The most distinctive feature of this site was a glutamate that drew contacts from several heavy-chain loops at once. It belonged to the vibriobactin-specific isochorismatase of Rhodobacterales, possibly one domain of it, and the binder was an antibody Fv. No binding was measured here: structures and effects alike were computed. Residues were numbered sequentially along each chain, not by an antibody scheme.

Target sequence: MTGQLTLEIMRRDIAEALRMPPEEIADDNHLGDLGLDSVALMQLLMRWEELQPSIEPAHLYEAETLAEWWAIVQAGRA

Starting design, heavy and light chains: VH: EVQLVESGGGLVQPGGSLRLSCAASGFTFSDFNMHWVRQAPGKGLEWVARIFSVANIINYADSVKGRFTISADTSKNTAYLQMNSLRAEDTAVYYCARTARLGMGLFILYWGQGTLVTVSS VL: DIQMTQSPSSLSASVGDRVTITCRASQDISSTFAWYQQKPGKAPKLLIYSIDNLLSGVPSRFSGSGSGTDFTLTISSLQPEDFATYYCQQHRTSPYTFGQGTKVEIK

In silico complex, binder last:
Amino acid sequence: MTGQLTLEIMRRDIAEALRMPPEEIADDNHLGDLGLDSVALMQLLMRWEELQPSIEPAHLYEAETLAEWWAIVQAGRA
Amino acid sequence: EVQLVESGGGLVQPGGSLRLSCAASGFTFSDFNMHWVRQAPGKGLEWVARIFSVANIINYADSVKGRFTISADTSKNTAYLQMNSLRAEDTAVYYCARTARLGMGLFILYWGQGTLVTVSS
Amino acid sequence: DIQMTQSPSSLSASVGDRVTITCRASQDISSTFAWYQQKPGKAPKLLIYSIDNLLSGVPSRFSGSGSGTDFTLTISSLQPEDFATYYCQQHRTSPYTFGQGTKVEIK
């Protein structure tokens, strides 16, 4: 029923929020510097929590890149 | 209040090892990045390593890769820096530090007092 | 690795002087940039984060500016407590390098 949260879902959703092609979001780009604002981030977190309720949103603020966010999401599955 | 207290510094011969500890209090340890930053006598600051223990996100400066290992024991609110194959150029005051929650950035707000490591024959 | 180059390495100034310190990154780091102050025998203190945001409690005579690769710390009217060494840092990508420091001394 509910799909699993994936790195490519996160990339797609971030790209949509930034109005960019997904292929222009590198795993090591600093996401805040790409223009992701707090409203957009809150909306992303609401979507991602539906797919993975174990996400702790405060932890995403301790990381800077998509790769690091993905590591945090994967850690929350344990 | 946030407090960070380093220990484990001392005199060691080249090629030796030391383990530094950083005892933390006043915050949920696992929620923040912990950093090690060093300063050789009379010199500038050099970032050494960071750990975000929740996701085991770890990075090192090139000068210490393969020789130093950062780790954490969240049950003890303590970060560690295991330093192996020590060299004279590793002589420095070693600071433990924690990030600020000032938006999206790894800005360092809280620093310990530092612990001196001297590598000398 | 991203190199951070501060200028000057030291300067002498009088109380009341305007002081400027620059920092240049070897590549674009956008706004992932901070300034720290350090006094002898003490740990550094964060002054300014994200180029131009003063940390709470930092006097308004401090300001930051710049973008991309070129950044400036300004002290509009130097006070006796401002004699210290100042460091820039980038945190765009590991290793999170500091500049070599700028020592501000009393003339």
């Amino acid at each position: 029923m509910t799909g699993q949260l994936t790195l490519e879902i996160m990339r797609r959703d971030i790209a949509e929020a930034l109005r960019m092609p997904p292929e222009e979001i590198a795993d090591d780009n600093h996401l805040g510097d790409l223009g992701l604002d707090s409203v957009a981030l809150m909306q992303l977190l609401m979507r991602w929590e539906e797919l993975q309720p174990s996400i702790e949103p405060a932890h995403l603020y301790e990381a800077e890149t998509l790769a690091e966010w993905w590591a945090i999401v994967q850690a929350g599955r344990a | 209040e946030v407090q960070l207290v380093e220990s484990g510094g001392g005199l060691v011969q080249p090629g030796g090892s030391l383990r530094l500890s950083c005892a933390a209090s006043g915050f949920t340890f696992s929620d923040f990045n912990m950093h090690w930053v060093r300063q050789a006598p009379g010199k500038g600051l050099e970032w050494v390593a960071r750990i975000f223990s929740v996701a085991n996100i770890i990075n090192y400066a090139d000068s210490v890769k393969g020789r130093f290992t950062i780790s954490a024991d969240t049950s003890k609110n303590t970060a560690y820096l295991q330093m192996n194959s020590l060299r004279a150029e590793d002589t420095a005051v070693y600071y433990c530090a924690r990030t600020a929650r000032l938006g999206m950035g790894l800005f360092i707000l809280y620093w310990g007092q530092g612990t001196l490591v001297t590598v000398s024959s | 690795d991203i190199q951070m180059t501060q200028s000057p390495s030291s300067l002498s100034a009088s109380v009341g002087d305007r002081v400027t310190i620059t920092c240049r990154a070897s590549q674009d780091i956008s706004s992932t940039f901070a300034w720290y102050q350090q006094k002898p025998g003490k740990a550094p203190k964060l002054l300014i984060y994200s180029i131009d945001n003063l940390l709470s409690g930092v006097p308004s005579r401090f300001s930051g500016s710049g973008s991309g690769t070129d950044f400036t710390l300004t002290i509009s009217s130097l006070q006796p407590e401002d004699f210290a060494t100042y460091y820039c840092q980038q945190h765009r990508t590991s290793p999170y390098t500091f500049g070599q420091g700028t020592k501000v001394e009393i003339k």

That glutamate was the target's Glu62. In the starting model, heavy-chain Asn33, Thr99 and Arg101 formed polar contacts with it, while Phe52 and Leu106 lay against it. Around it were His59 and Tyr61, a greasy patch at Ala71 and Ile72, and further acids at Asp33, Glu64 and Glu68. Heavy-chain Arg50 formed a salt bridge with Glu68, and light-chain Thr32 and Arg92 rested on His30. This was the first working design.

## Variant 1: light-chain Y96R

The substitution fell in the third light-chain loop, where Tyr96 made only marginal contact with the target's Glu64. The prediction showed a large gain, and Y96R was carried forward. Arg96 itself settled on no lasting partner. Elsewhere, heavy-chain Arg101 exchanged its salt bridge with Glu62 for contacts with Tyr61. A positive charge near Glu64 and Glu68 probably suited this acidic edge, though no direct contact proved it.

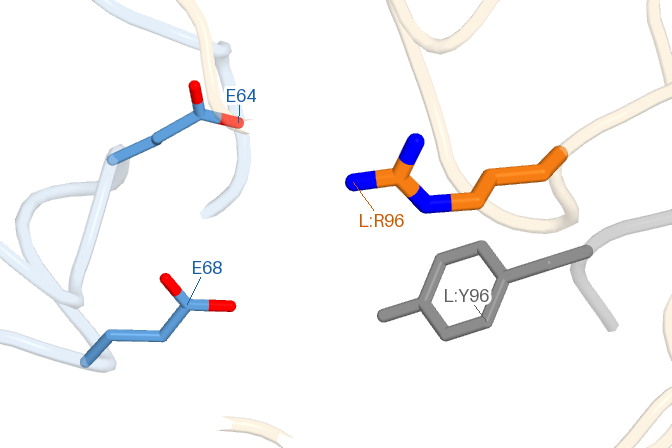
Close-up of light-chain Y96R with the target's Glu64 and Glu68; the old side chain is gray, the new one orange and the target's residues blue. The close-ups each come from a single predicted structure, whose polar contacts are dashed; the text counts only contacts that most of the models share.

## Variant 2: heavy-chain F52Y and A55F

Both substitutions lay in the second heavy-chain loop. Phe52 packed against His59, Glu62 and Ile72, and Ala55 sat on Ala71 and Ile72. Predicted binding was weaker, so the working design stood. Tyr52 bonded to the backbone of His59 and kept Glu62, but lost Ile72; Phe55 reached His59, Ile72 and Ala75. The added bulk at 55 may have disturbed the fit, but the pair could not be separated.

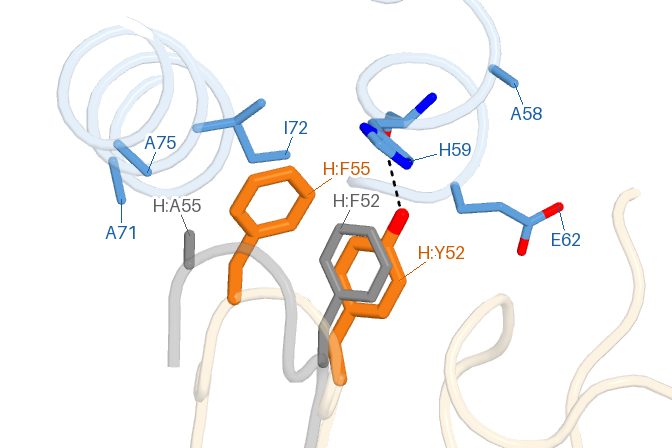
Close-up of heavy-chain F52Y and A55F with the target's Ala58, His59, Glu62, Ala71, Ile72 and Ala75.

## Variant 3: heavy-chain N33L and M104I

Asn33, in the first heavy-chain loop, hydrogen-bonded to Glu62, including its backbone. Met104, in the third, filled a pocket lined by Leu36, Asp37, Ser38 and Leu41. The pair came out far behind in the prediction and was dropped. The model offered no trustworthy placement, so new contacts could not be read. One likely factor was that leucine's side chain cannot hydrogen-bond as asparagine's did; the part played by M104I stayed unknown.

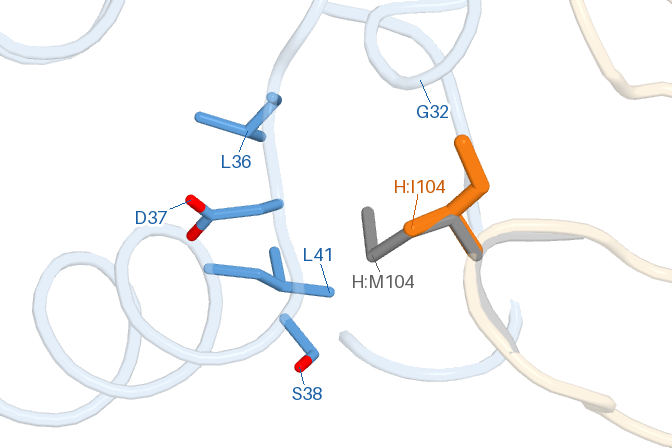
Close-up of heavy-chain M104I, laid onto the earlier design's pose, with the target's Gly32, Leu36, Asp37, Ser38 and Leu41.

## Variant 4: heavy-chain V54L and L106D

Val54 packed on His59. Leu106, in the third heavy-chain loop, covered Glu62, Ala63 and Glu64, and its backbone bonded to Glu64. Together the substitutions were predicted to be very harmful, and neither was kept. Again the modelled placement was too uncertain to yield contacts. Aspartate would have put a negative charge beside two glutamates, a plausible cause, but V54L was not tested apart from it.

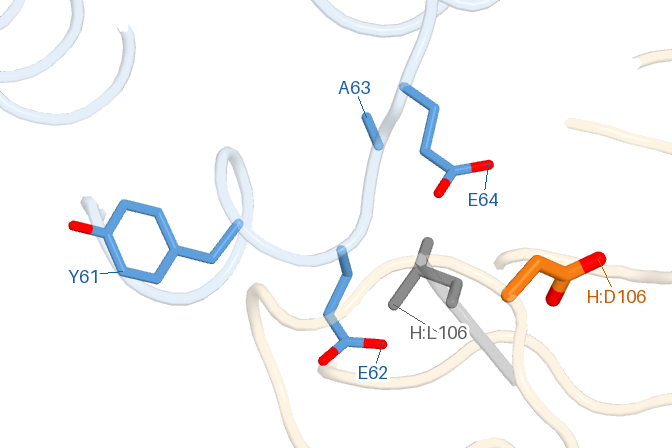
Close-up of heavy-chain L106D, laid onto the earlier design's pose, with the target's Tyr61, Glu62, Ala63 and Glu64.

## Variant 5: heavy-chain A55V

Here position 55 was changed alone, from the alanine resting on Ala71 and Ile72. The predicted effect was negative, and alanine stayed. Val55 touched the same two residues, and light-chain Arg96 even gained a salt bridge with Glu64. Against that, the backbone bonds from heavy-chain Leu106 to Glu64 and from light-chain His91 to His30 disappeared. Valine's extra size may have cost a little of the fit around it.

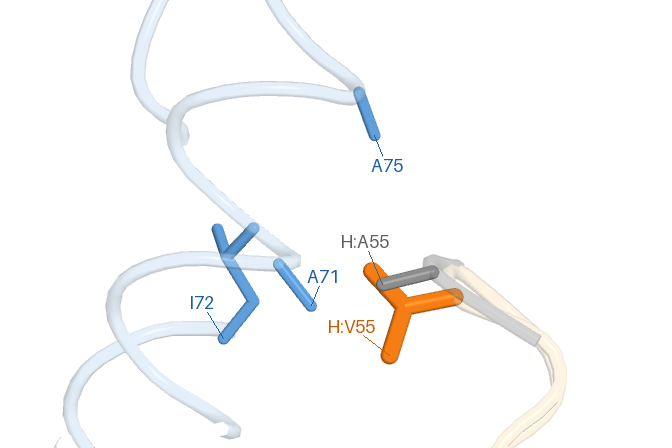
Close-up of heavy-chain A55V with the target's Ala71, Ile72 and Ala75.

## Variant 6: heavy-chain F32H and G105R

Phe32, in the first heavy-chain loop, packed on Glu62; Gly105, in the third, made little contact with Glu64. This pair came out ahead in the prediction and became the working design. His32 still packed on Glu62 and added a hydrogen bond to it, while Arg105 formed a salt bridge with Asp33. Both new contacts matched polar or positive groups to acids, a likely reason for the gain, though the share of each was not isolated. Some light-chain contacts with Asp33 were lost.

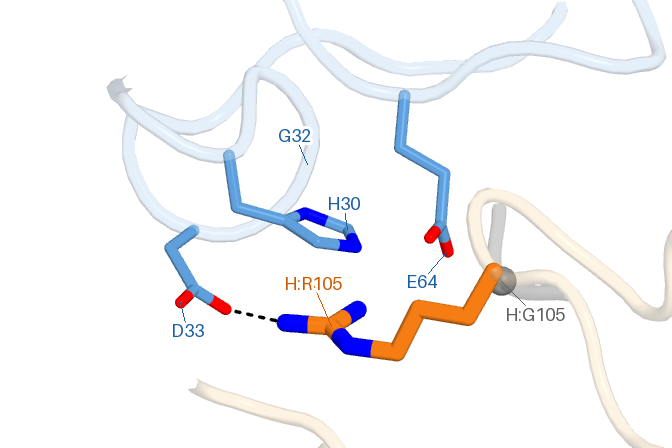
Close-up of heavy-chain G105R with the target's His30, Gly32, Asp33 and Glu64.

## Variant 7: heavy-chain A100V and R101K

Ala100 had no lasting contact with the target. Its neighbor Arg101 packed on Tyr61 and hydrogen-bonded to the backbones of Tyr61 and Ala63. The pair was predicted to be harmless, with binding about level, and the working design was left as it was. Lys101 reproduced every one of arginine's listed contacts, and Val100 still touched nothing steadily. Such similar contacts fitted a result near zero.

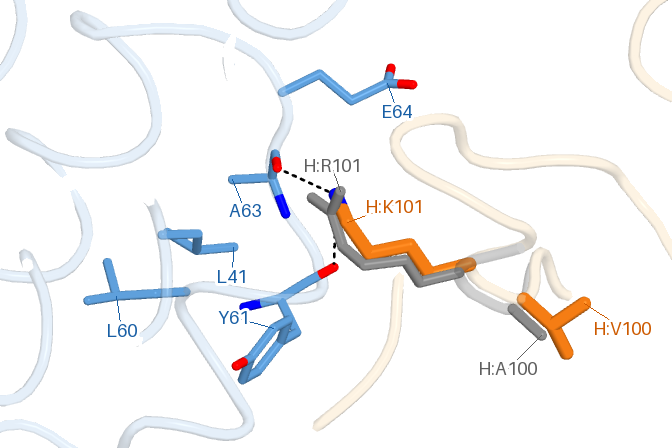
Close-up of heavy-chain R101K and A100V with the target's Leu41, Leu60, Tyr61, Ala63 and Glu64.

## Variant 8: heavy-chain D31N and F52R

Asp31 hydrogen-bonded to His59 and packed on it; Phe52 spanned His59, Glu62 and Ile72. The outcome was a predicted loss, and both original residues stayed. Asn31 moved to Ala58, while Arg52 bonded to the backbone of His59 and packed on its side chain, leaving Glu62 and Ile72. Charged arginine probably suited greasy Ile72 less well than phenylalanine did, but the two effects remained mixed.

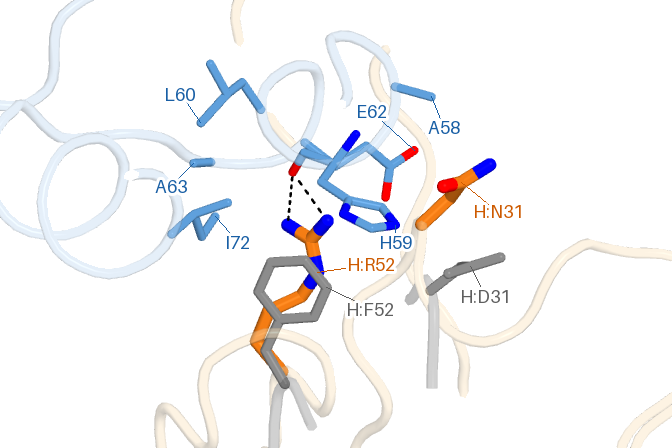
Close-up of heavy-chain F52R and D31N with the target's Ala58, His59, Leu60, Glu62, Ala63 and Ile72.

## Variant 9: heavy-chain F52R and R101K

Arginine at 52 returned, now beside lysine at 101. The residues replaced were Phe52, on His59, Glu62 and Ile72, and Arg101, held to Tyr61 and Ala63. Predicted binding was weaker, and the pair was rejected. Arg52 again kept only His59, Lys101 lost its bond to Ala63, and Asp31 left His59 for Ala58. Loss of the aromatic packing on Ile72 was a plausible contributor, though not separable from R101K.

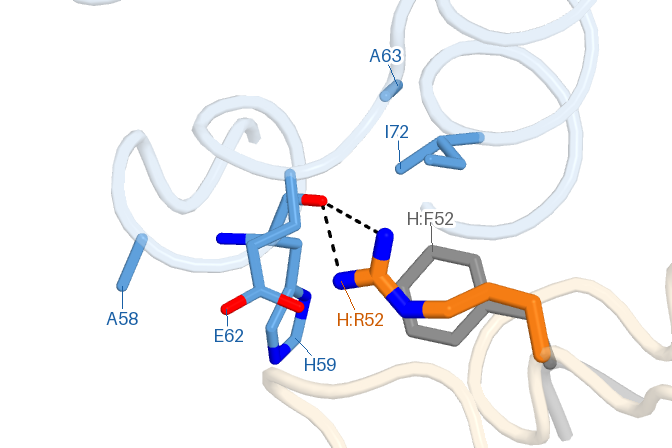
Close-up of heavy-chain F52R with the target's Ala58, His59, Glu62, Ala63 and Ile72.

## Variant 10: heavy-chain R101K

This variant isolated the lysine. Arg101's side chain had bonded to the backbones of Tyr61 and Ala63 while packing on Tyr61. Alone, the substitution came out behind in the prediction, and arginine remained. Lys101 kept only the packing on Tyr61, and the missing hydrogen bonds offered a simple likely reason. The level result beside A100V hinted that valine might have compensated, but that was never tested on its own.

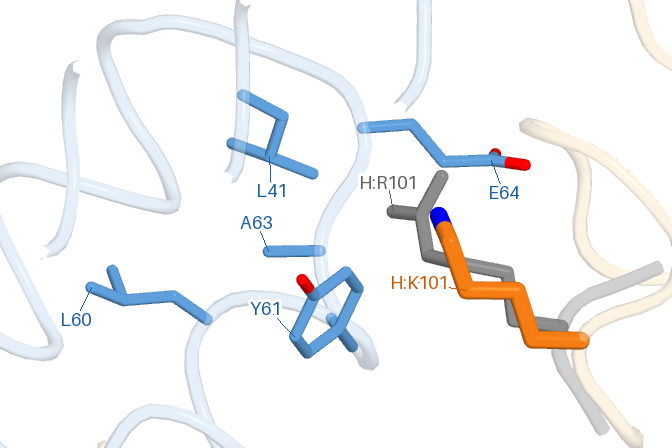
Close-up of heavy-chain R101K with the target's Leu41, Leu60, Tyr61, Ala63 and Glu64.

## Variant 11: heavy-chain F52R

Now arginine replaced Phe52 with nothing else altered, giving up an aromatic ring packed on His59, Glu62 and Ile72. A large loss was predicted, and Phe52 was retained. Arg52 gained hydrogen bonds to the backbones of His59 and Glu62 and packed on both residues, yet Ile72 was again abandoned. Bonds from His32 and the backbone of Asn33 to Glu62 also vanished. The new polar contacts apparently did not repay the lost nonpolar packing.

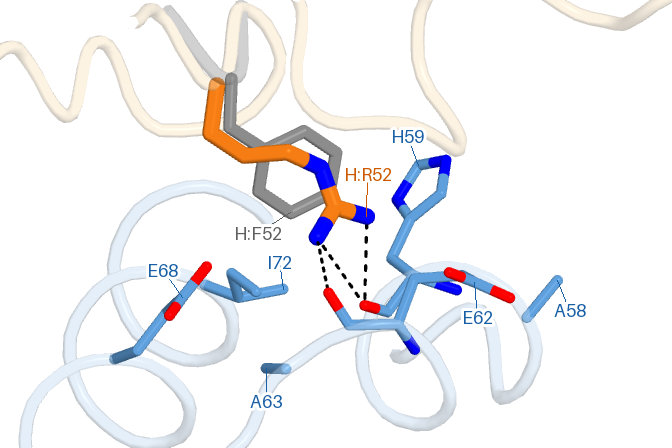
Close-up of heavy-chain F52R with the target's Ala58, His59, Glu62, Ala63, Glu68 and Ile72.

## Variant 12: heavy-chain D31N and R101K

Asp31 bonded to and packed on His59; Arg101 held Tyr61 and the backbone of Ala63. The predicted effect of changing both was negative, and neither was adopted. Asn31 preserved both contacts with His59. Lys101 kept Tyr61 but lost its bond to Ala63, which may explain part of the deficit, in line with the lysine tested alone.

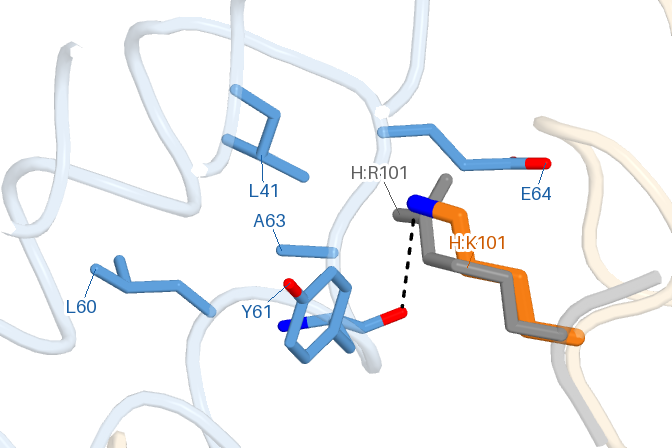
Close-up of heavy-chain R101K with the target's Leu41, Leu60, Tyr61, Ala63 and Glu64.

## Variant 13: heavy-chain N33D and R50D

Asn33 bonded to Glu62 through both backbone and side chain, and Arg50 formed the salt bridge with Glu68. Replacing both with aspartate was predicted to be severely harmful, so the originals stayed. No dependable arrangement emerged from the model. Repulsion was the likely problem, since two negative side chains now faced a target surface rich in acids; which one mattered more was unresolved.

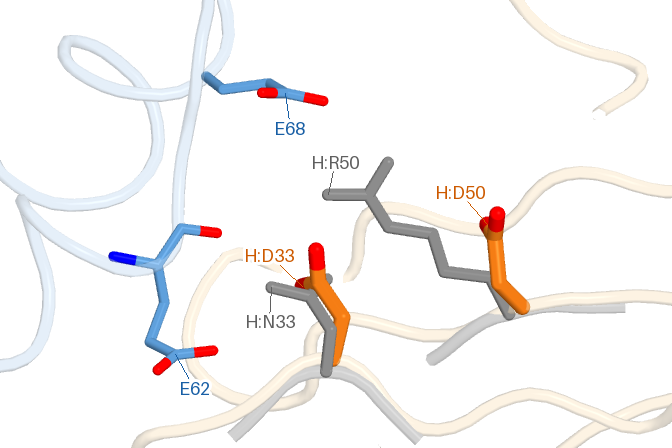
Close-up of heavy-chain N33D and R50D, laid onto the earlier design's pose, with the target's Glu62 and Glu68.

## Variant 14: heavy-chain R101N and light-chain S30A

Arg101 reached Tyr61 and Ala63, and Ser30, in the first light-chain loop, hydrogen-bonded to Asp33. With both replaced, predicted binding was stronger, and the pair entered the working design. Asn101 kept only the bond to the backbone of Tyr61, and Ala30 packed on Asp33 without bonding to it. Meanwhile Met104 regained Ser38, and light-chain Thr32 regained its bond to Asp33. The smaller side chains may have let these neighbors settle better, but neither substitution could claim the gain.

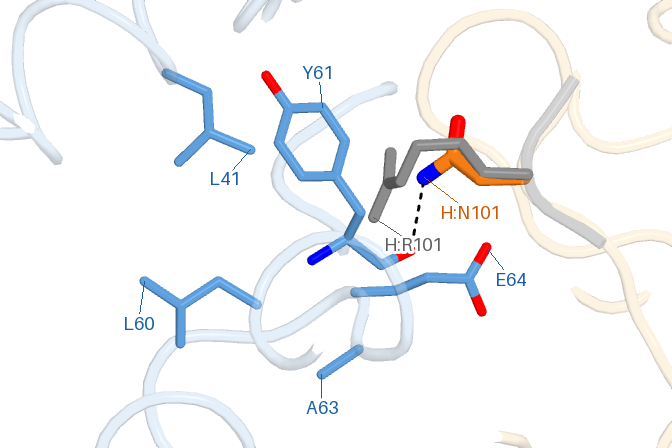
Close-up of heavy-chain R101N with the target's Leu41, Leu60, Tyr61, Ala63 and Glu64.

## Variant 15: heavy-chain D31N and N101K

Asp31 still bonded to and packed on His59, and the new Asn101 bonded to the backbone of Tyr61. The two substitutions together brought a large predicted loss and were discarded. Asn31 kept both contacts with His59, and Lys101 kept the Tyr61 bond while adding packing. The contacts at these positions did not explain the result.

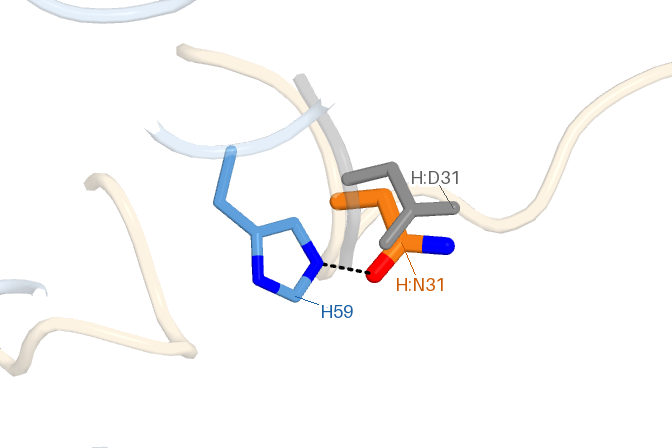
Close-up of heavy-chain D31N with the target's His59.

## Variant 16: heavy-chain D31N

Tested alone, this substitution replaced the aspartate that bonded to and packed on His59. Predicted binding was essentially unchanged, and the working design kept Asp31. Asn31 retained the hydrogen bond but not the packing. Both side chains are small and polar, which probably made them interchangeable here.

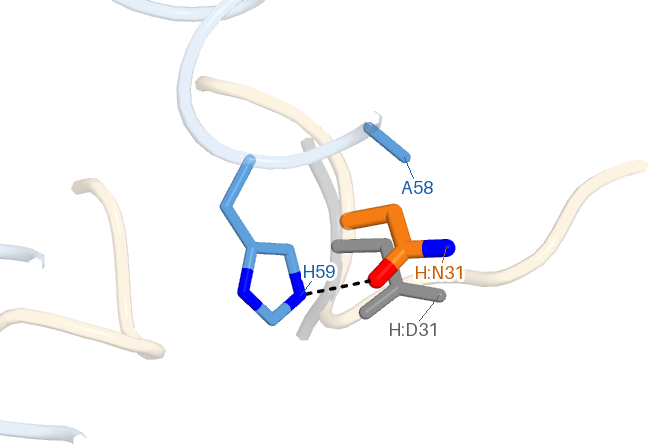
Close-up of heavy-chain D31N with the target's Ala58 and His59.

## Variant 17: heavy-chain N33G and L106F

Asn33's side chain bonded to the backbone of Glu62, while Leu106 packed on Glu62, Ala63 and Glu64 and bonded to Glu64 through its backbone. This pair, too, came out far behind in the prediction, and both residues were restored. Gly33 could bond to Glu62 only through its backbone. Phe106 packed on Tyr61 and Glu62, losing Ala63 and Glu64. The missing asparagine side chain and the bulkier ring were both plausible causes.

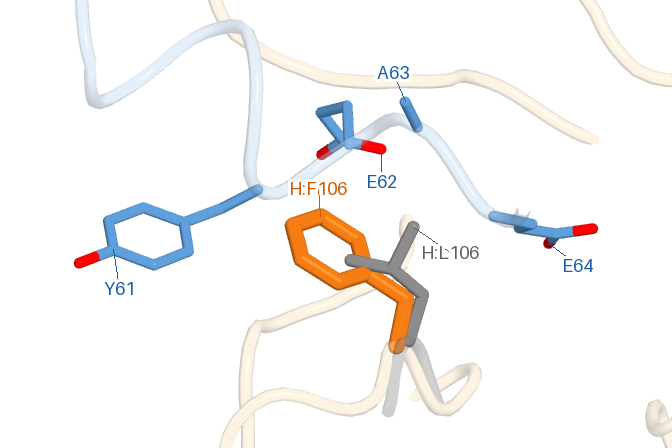
Close-up of heavy-chain L106F with the target's Tyr61, Glu62, Ala63 and Glu64.

## Variant 18: heavy-chain N101K

This isolated lysine against Asn101, whose side chain bonded to the backbone of Tyr61. The substitution was predicted to be very harmful, and asparagine stayed. Lys101 packed on Tyr61 without that bond. Asn33 gained a bond to Glu62, but Arg105 lost His30, Leu106 lost Ala63 and light-chain Thr32 lost Asp33. The longer side chain may have unsettled its surroundings.

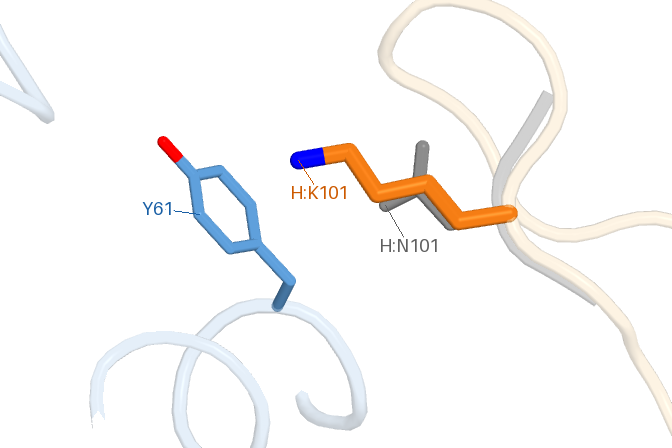
Close-up of heavy-chain N101K, with the old binder laid onto the new pose, and the target's Tyr61.

## The resulting design

The best design was the product of variant 14. It carried heavy-chain F32H, G105R and R101N and light-chain Y96R and S30A, and its predicted gain over the start was large.

Final design, heavy and light chains: VH: EVQLVESGGGLVQPGGSLRLSCAASGFTFSDHNMHWVRQAPGKGLEWVARIFSVANIINYADSVKGRFTISADTSKNTAYLQMNSLRAEDTAVYYCARTANLGMRLFILYWGQGTLVTVSS VL: DIQMTQSPSSLSASVGDRVTITCRASQDIASTFAWYQQKPGKAPKLLIYSIDNLLSGVPSRFSGSGSGTDFTLTISSLQPEDFATYYCQQHRTSPRTFGQGTKVEIK

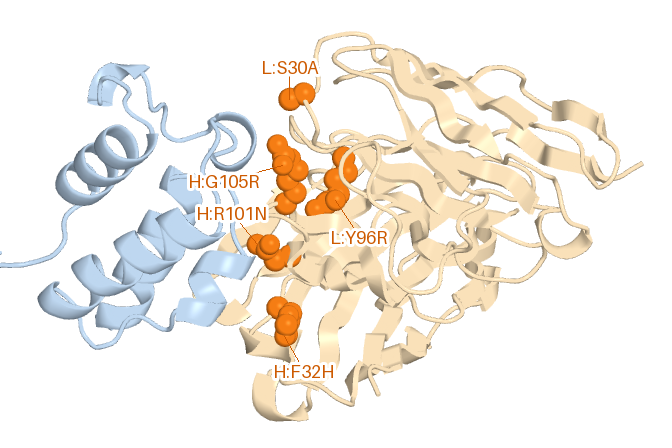
The whole final complex, with the target pale blue, the binder pale orange and the side chains that differ from the start shown as orange spheres.

## What this target wanted from a binder

The predictions favored a heavy chain that met Glu62 with polar groups and its surroundings with well-fitted nonpolar ones. At 33, asparagine was preferred: leucine, aspartate and glycine all accompanied large losses, though never alone. At 52, phenylalanine was the safest choice, since every replacement lost Ile72 and arginine alone was costly. Position 55 called for small alanine; valine alone was worse. At 31, aspartate and asparagine were equivalent.

In the third heavy-chain loop, 101 favored asparagine over lysine, and lysine also trailed arginine when tested alone. Leucine at 106 and methionine at 104 were worth keeping, although their replacements were tested only in pairs. The acidic rim favored positive charge: Arg50 toward Glu68, Arg105 toward Asp33 and light-chain Arg96 near Glu64, with only the last supported by a single substitution. The predictions advised against adding negative charge beside these acids, trading Phe52 for polar reach, or adding bulk at 55.